A helical minibinder against a cyanobacterial DUF2358 protein

The binder covers a largely hydrophobic surface on a DUF2358 domain-containing protein from Cyanobacteriota. Target helices contribute leucines, aromatic rings and basic side chains, while loops add, among others, prolines, valine and tryptophans.

Target sequence: MDILEQIRLDYERFPYDQSYHLYAEDVYFKDPLNQFRGVDRYRRMISFISHWFKDVDLQLHGIDYSSPSQIDTRWTLSWIAPVPWQPRMRIPGRSELGLGDDGKVISHIDYWDCSRLSVLKQLFAWRA

Starting binder, 69 residues: MSEEIEEILEQLEDELFPLLFQFIEEYHEMQENNPDMNFEERDEFIKERIREMEELYEILEELEALLEQ

Computed backbone of the complex, before any changes:
Amino acid sequence: MDILEQIRLDYERFPYDQSYHLYAEDVYFKDPLNQFRGVDRYRRMISFISHWFKDVDLQLHGIDYSSPSQIDTRWTLSWIAPVPWQPRMRIPGRSELGLGDDGKVISHIDYWDCSRLSVLKQLFAWRA
Amino acid sequence: MSEEIEEILEQLEDELFPLLFQFIEEYHEMQENNPDMNFEERDEFIKERIREMEELYEILEELEALLEQ
């Protein structure tokens, strides 16, 4: 199974049974809230999502190579936030997966097509 | 002026997200320890714990409105 098919499956079953073997041990991860190194830290972030976020849906809109060493994805993540008023959260975004010489993911950078403030607005919408 | 407002917004966002995570943890701990809590007791707990976040969020909304002018 090639890497693009493996990633498609990962999105379909997100946050469960992710293909951590595709990632370098010291992978660099960055999104608007987090920045760290290490596949173990990445696993812990995914585990947090699986424990606290309800009704998680990661919808893949497109995936392709943007260069021989980079895979780009476009997606929408939605979930029910674990606060008492249970808002339905939605983040459209994209990811850049950089590949190393051995074909493993050495960097994973998420960009949101919305601001951090818009996420806060969704979270507090019941109060408006 | 708009650059200064944007910097303040980023700082407030950086304060709000940790407070949100702390609230999530405290709320779930309260539910585990007090499964019989009624609706009014729950709402009072929430109101008491989110007040600082509400104040910061209101400031964020005001600053965003200034940027839209």
């Amino acid at each position: 199974m090639d890497i693009l098919e493996q990633i498609r499956l990962d999105y379909e079953r997100f946050p469960y049974d992710q293909s951590y073997h595709l990632y370098a041990e010291d992978v660099y991860f960055k999104d608007p809230l987090n920045q760290f190194r290490g596949v173990d830290r990445y696993r812990r972030m995914i585990s947090f999502i699986s424990h606290w976020f309800k009704d998680v849906d990661l919808q893949l809109h497109g995936i392709d190579y943007s260069s021989p060493s980079q895979i780009d994805t476009r997606w929408t993540l939605s979930w029910i936030a674990p606060v008492p008023w249970q808002p339905r959260m939605r983040i459209p975004g994209r990811s850049e997966l950089g590949l190393g010489d051995d074909g493993k993911v050495i960097s994973h950078i998420d960009y949101w097509d919305c601001s951090r403030l818009s996420v806060l607005k969704q979270l507090f919408a019941w109060r408006a | 002026m708009s650059e200064e407002i944007e910097e303040i917004l980023e700082q407030l966002e950086d304060e709000l997200f940790p407070l949100l995570f702390q609230f999530i943890e405290e709320y779930h701990e309260m539910q585990e320890n007090n499964p019989d809590m009624n609706f009014e007791e729950r709402d009072e707990f929430i109101k008491e714990r989110i007040r600082e976040m509400e104040e910061l969020y209101e400031i964020l909304e005001e600053l965003e409105a200034l940027l839209e002018q």

All structures and outcomes here come from computational prediction, with nothing measured in a laboratory. Each candidate places replacements in the parent sequence, meaning the best binder so far. Residues belong to the binder unless assigned to the target.

The first candidate is p.Glu10Gln/p.Glu64Lys. Glu10, in the first helix, grazes target Arg116; Glu64, in the second, lies against target Leu117 and forms a salt bridge with target Lys121. The candidate ranks lower and has no reliable pose. Charge repulsion at position 64 is a plausible cause, although the two replacements are not separated.

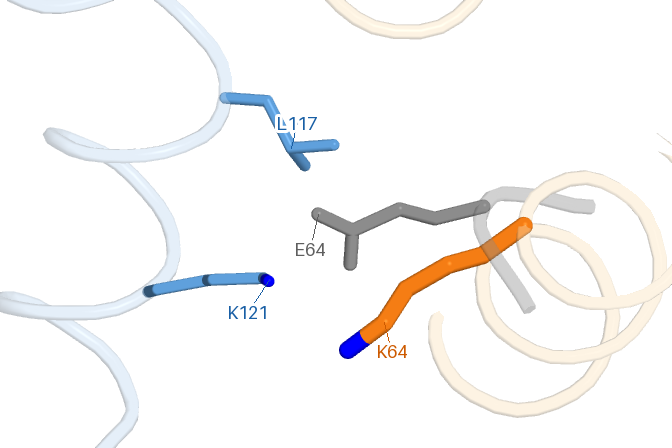
Replacement p.Glu64Lys, overlaid on the parent pose near target Leu117 and Lys121, with the old side chain gray, the new orange and target residues blue. Dashes in these pictures mark polar contacts in a single prediction; only those that persist from model to model count as bonds in the text.

In p.His28Asn/p.Glu29Leu, the original histidine rests on target Trp52 and the glutamate has no steady partner. The pair is predicted to be advantageous and enters the parent sequence. Both new residues meet that tryptophan, and Asn28 hydrogen-bonds to the backbone of target Pro82. Either this bond or fuller burial of the indole ring could account for the gain.

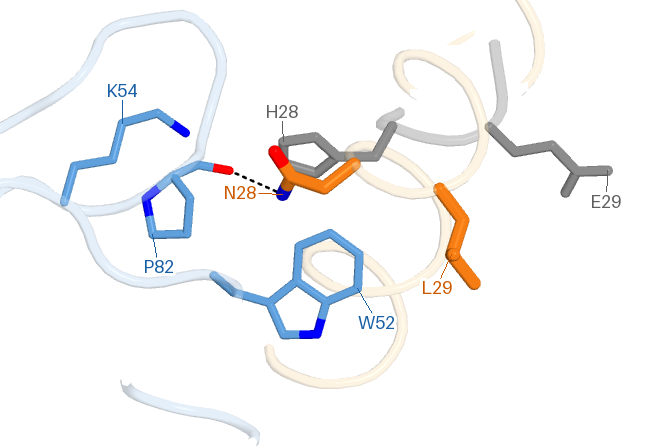
Replacements p.His28Asn/p.Glu29Leu with target Trp52, Lys54 and Pro82.

Candidate p.Phe23Met/p.Asn28Arg alters that asparagine together with Phe23, which covers target Val83 and Pro84. It ranks far lower. No dependable pose emerges, perhaps because a flat ring is lost, or because arginine is too long for the asparagine's niche.

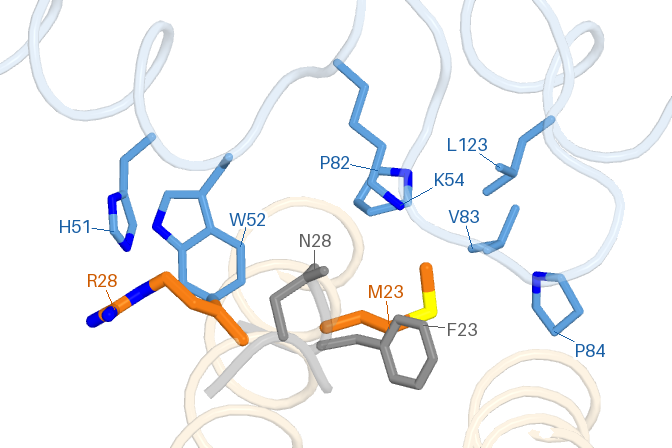
Replacements p.Phe23Met/p.Asn28Arg near target Trp52, Pro82, Val83 and Pro84.

With p.Phe17Met/p.Phe23Tyr, Phe23 changes alongside Phe17, which nestles among target Leu33, Arg116, Val119 and Leu120. This combination is predicted to be severely damaging, leaving the binder's placement uncertain. Either the missing ring at 17 or the added hydroxyl at 23 might be responsible.

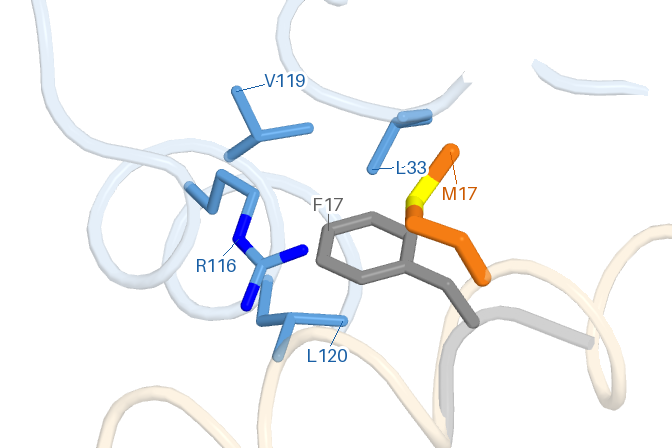
Replacement p.Phe17Met, overlaid on the parent pose among target Leu33, Arg116, Val119 and Leu120.

The single replacement p.Phe17Tyr adds a hydroxyl to the ring in that same pocket. It is predicted to be tolerated, and the parent sequence stays. Tyr17 keeps target Leu33, Arg116 and Leu120 as partners and hydrogen-bonds to the arginine's backbone. The bond may only repay the cost of stripping water from the hydroxyl.

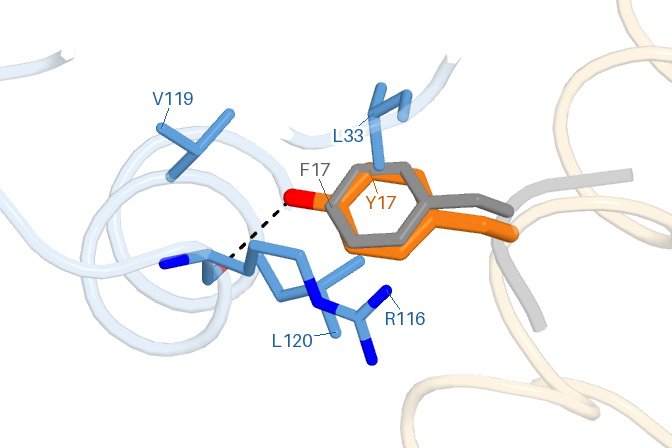
Replacement p.Phe17Tyr among target Leu33, Arg116, Val119 and Leu120.

Next, p.Glu64Arg exchanges the glutamate that adjoins target Leu117 and pairs with target Lys121. The candidate ranks far lower and cannot be placed confidently. As with lysine here, a salt bridge probably gives way to repulsion between like charges.

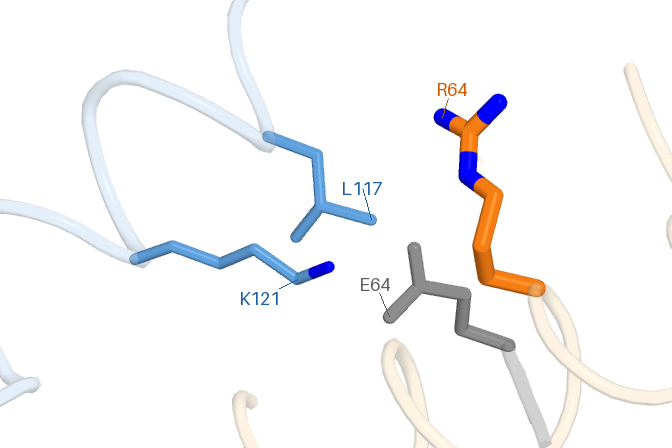
Replacement p.Glu64Arg beside target Leu117 and Lys121.

Candidate p.Glu25Val changes a first-helix glutamate that only brushes target Phe48 and Trp52. It ranks higher and becomes the parent sequence. Val25 sits against both rings, which likely suit a compact nonpolar neighbor better than a carboxylate. Elsewhere, Leu60 gains contact with target Leu117, while Glu32 eases away from target Trp52.

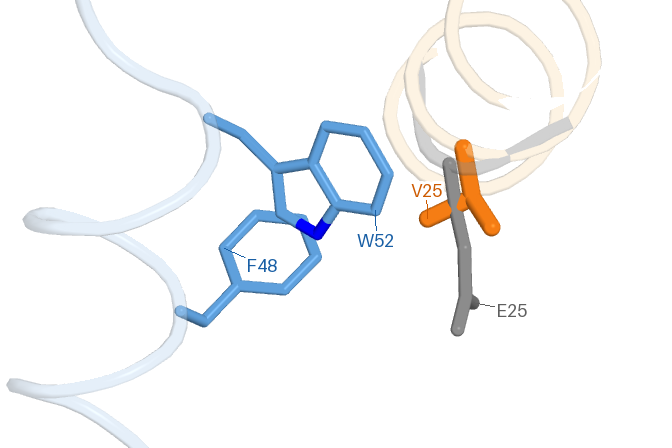
Replacement p.Glu25Val beside target Phe48 and Trp52.

Both helices change in p.Tyr27Glu/p.Ile46Met: Tyr27 lies over target Val83 and Pro84, and Ile46 meets the same proline. Severe damage is predicted, with no trustworthy pose. A charge in place of a ring is probably ill suited to this nonpolar loop, though methionine may contribute.

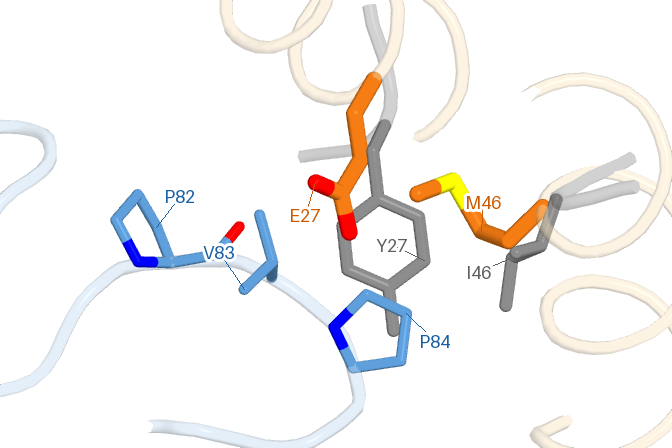
Replacements p.Tyr27Glu/p.Ile46Met with target Pro82, Val83 and Pro84.

On its own, p.Phe17Met puts a flexible thioether where the ring touches target Leu33, Arg116, Val119 and Leu120. It ranks far lower, and its pose is unresolved. This replacement therefore suffices for a large loss, suggesting that the pocket needs aromatic shape as well as hydrophobicity.

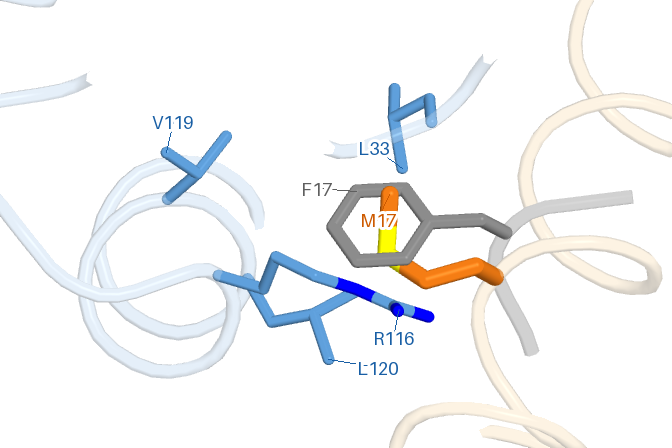
Replacement p.Phe17Met among target Leu33, Arg116, Val119 and Leu120.

In the second helix, p.Glu61Leu replaces a glutamate in glancing contact with target Arg127. The change is predicted to be advantageous and is carried forward. Leu61 merely skims target Lys121, so the contacts do not explain the gain.

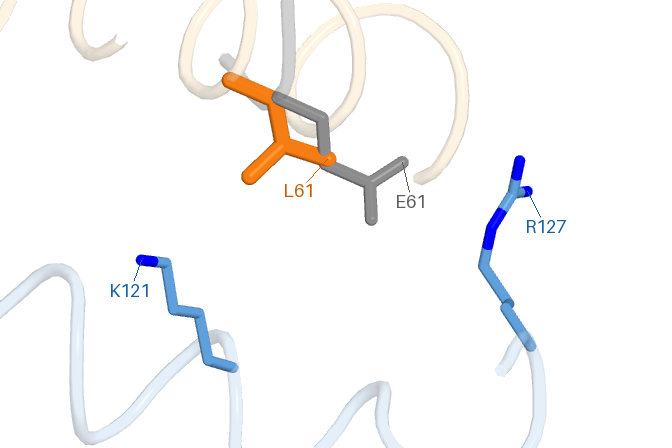
Replacement p.Glu61Leu near target Lys121 and Arg127.

Candidate p.Phe17Leu/p.Leu29Gln alters the ring touching target Leu33, Arg116 and Leu120, and the leucine resting on target Trp52. It ranks far lower, without a credible pose. Loss of the ring would fit the methionine result, but a polar residue at 29 may also cost something.

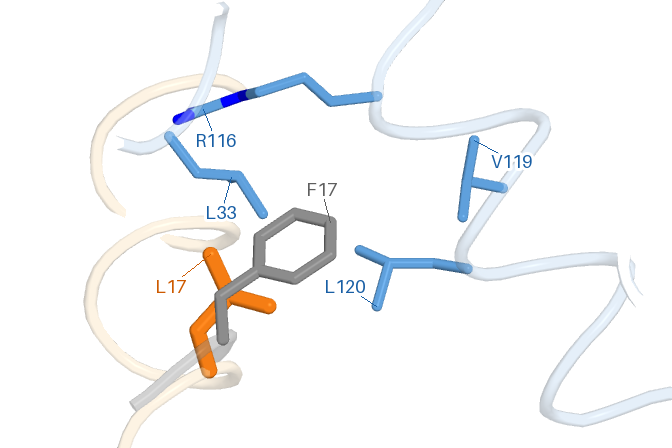
Replacement p.Phe17Leu among target Leu33, Arg116, Val119 and Leu120.

In p.Glu32Gly/p.Tyr57Arg, the glutamate scarcely reaches target Trp52, whereas the tyrosine spans target Leu120, Lys121 and Phe124. The pair is predicted to be strongly damaging. The binder adopts a different pose, with Arg57 against target Trp85, Phe124 and Trp126 and Gly32 lacking a steady partner. Lost aromatic packing is a likely cause, and glycine may also loosen the first helix.

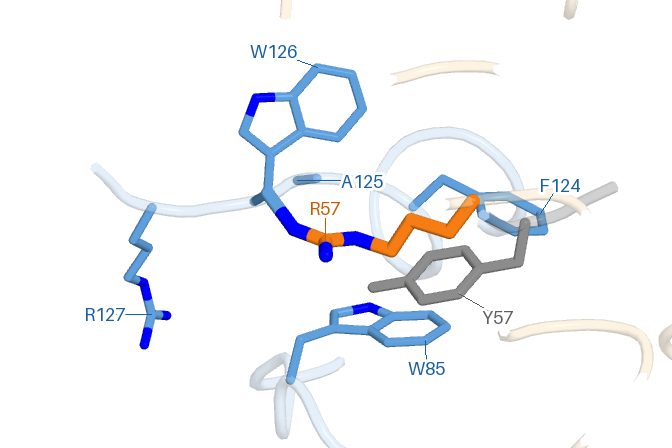
Replacement p.Tyr57Arg, with the parent binder overlaid on the new pose, near target Trp85, Phe124 and Trp126.

Candidate p.Phe21Ile/p.Ile24Met varies Phe21, which touches target Leu33 and Phe48, and Ile24, which touches target Trp52 and Pro82. Its rank is essentially unchanged, and it is not adopted. Ile21 retains target Phe48, while Met24 reaches target Pro82, Val83 and Leu123. Nonpolar contact seems to be redistributed with little net effect.

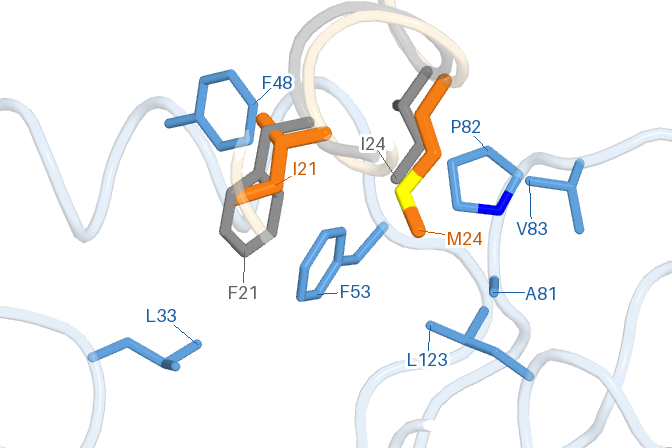
Replacements p.Phe21Ile/p.Ile24Met near target Leu33, Phe48, Pro82, Val83 and Leu123.

With p.Glu54Leu/p.Glu58Asp, two second-helix glutamates change: Glu54 forms a salt bridge with target Arg127, and Glu58 has no lasting contact. This candidate ranks higher and becomes the parent sequence. Leu54 lies against target Phe124, Trp126 and Arg127, while Asp58 takes over the salt bridge. Together they appear to add hydrophobic packing without sacrificing the charge pair.

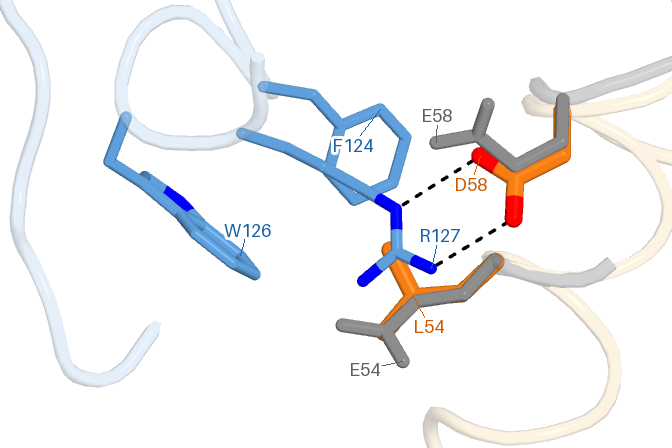
Replacements p.Glu54Leu/p.Glu58Asp with target Phe124, Trp126 and Arg127.

Candidate p.Glu10Arg/p.Phe21Tyr involves Glu10, whose backbone hydrogen-bonds to target Arg116, and the ring beside target Leu33 and Phe48. It is predicted to be tolerated but is not retained. Arg10 keeps the bond, presumably because it needs no particular side chain. Tyr21 keeps target Phe48, while Glu13 loses a hydrogen bond to the backbone of target Leu117.

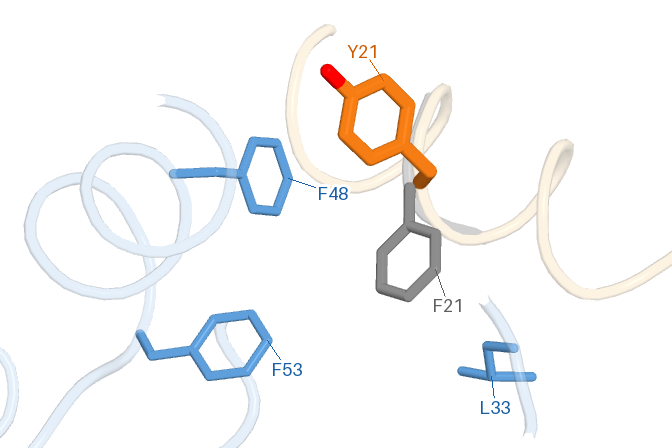
Replacement p.Phe21Tyr near target Leu33, Phe48 and Phe53.

Near the amino terminus, p.Glu4Ala shortens a residue with no steady target contact. It ranks about level with the parent sequence, which stands. Ala4 also stays clear of the target, the likely reason for the indifference, although Glu13 again loses its hydrogen bond and Ile50 leaves target Trp85.

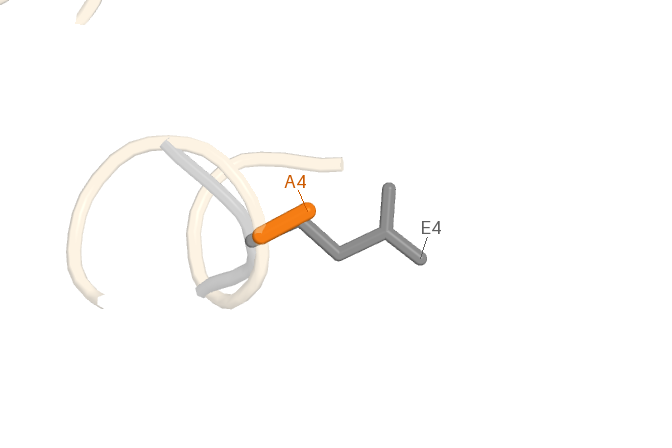
Replacement p.Glu4Ala, with no target residue near enough to draw.

The best design overall carries p.Glu25Val/p.His28Asn/p.Glu29Leu/p.Glu54Leu/p.Glu58Asp/p.Glu61Leu. It ranks far higher than the starting binder, and its interface is predicted with confidence.

Final sequence: MSEEIEEILEQLEDELFPLLFQFIVEYNLMQENNPDMNFEERDEFIKERIREMLELYDILLELEALLEQ

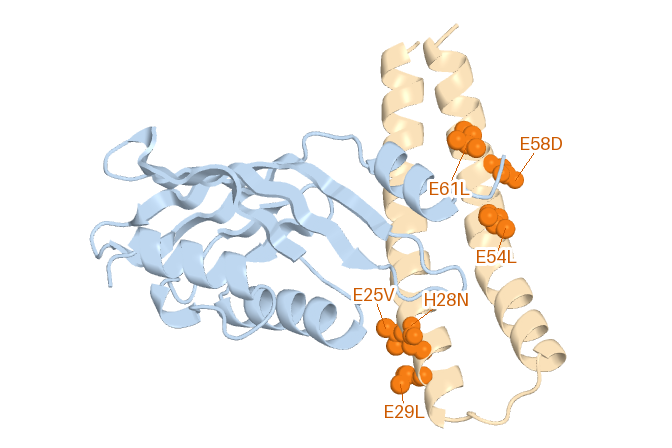
The final complex, with the target pale blue, the binder pale orange and side chains that differ from the start as orange spheres.

For this target, the predictions favor a nonpolar binding face edged with acidic residues. On the first helix, that means phenylalanine or tyrosine at 17, hydrophobic residues of some variety at 21 and 24, and valine at 25 against target Phe48 and Trp52. Asn28 and Leu29 are favored as a pair beside that tryptophan. Phe23, Tyr27 and Ile46 surround target Pro84, and Tyr57 covers target Leu120 and Phe124; all seem worth keeping, though the evidence comes from paired replacements. The second helix also fares better with leucine at 61 and with Leu54 alongside Asp58.

At the edges, Glu13 and Asp14 pair with target Arg116, Asp58 with target Arg127, and Glu64 with target Lys121. The predictions argue most directly against a positive charge at 64 and loss of the ring at 17, and more tentatively against charged residues at 27, 28 and 57.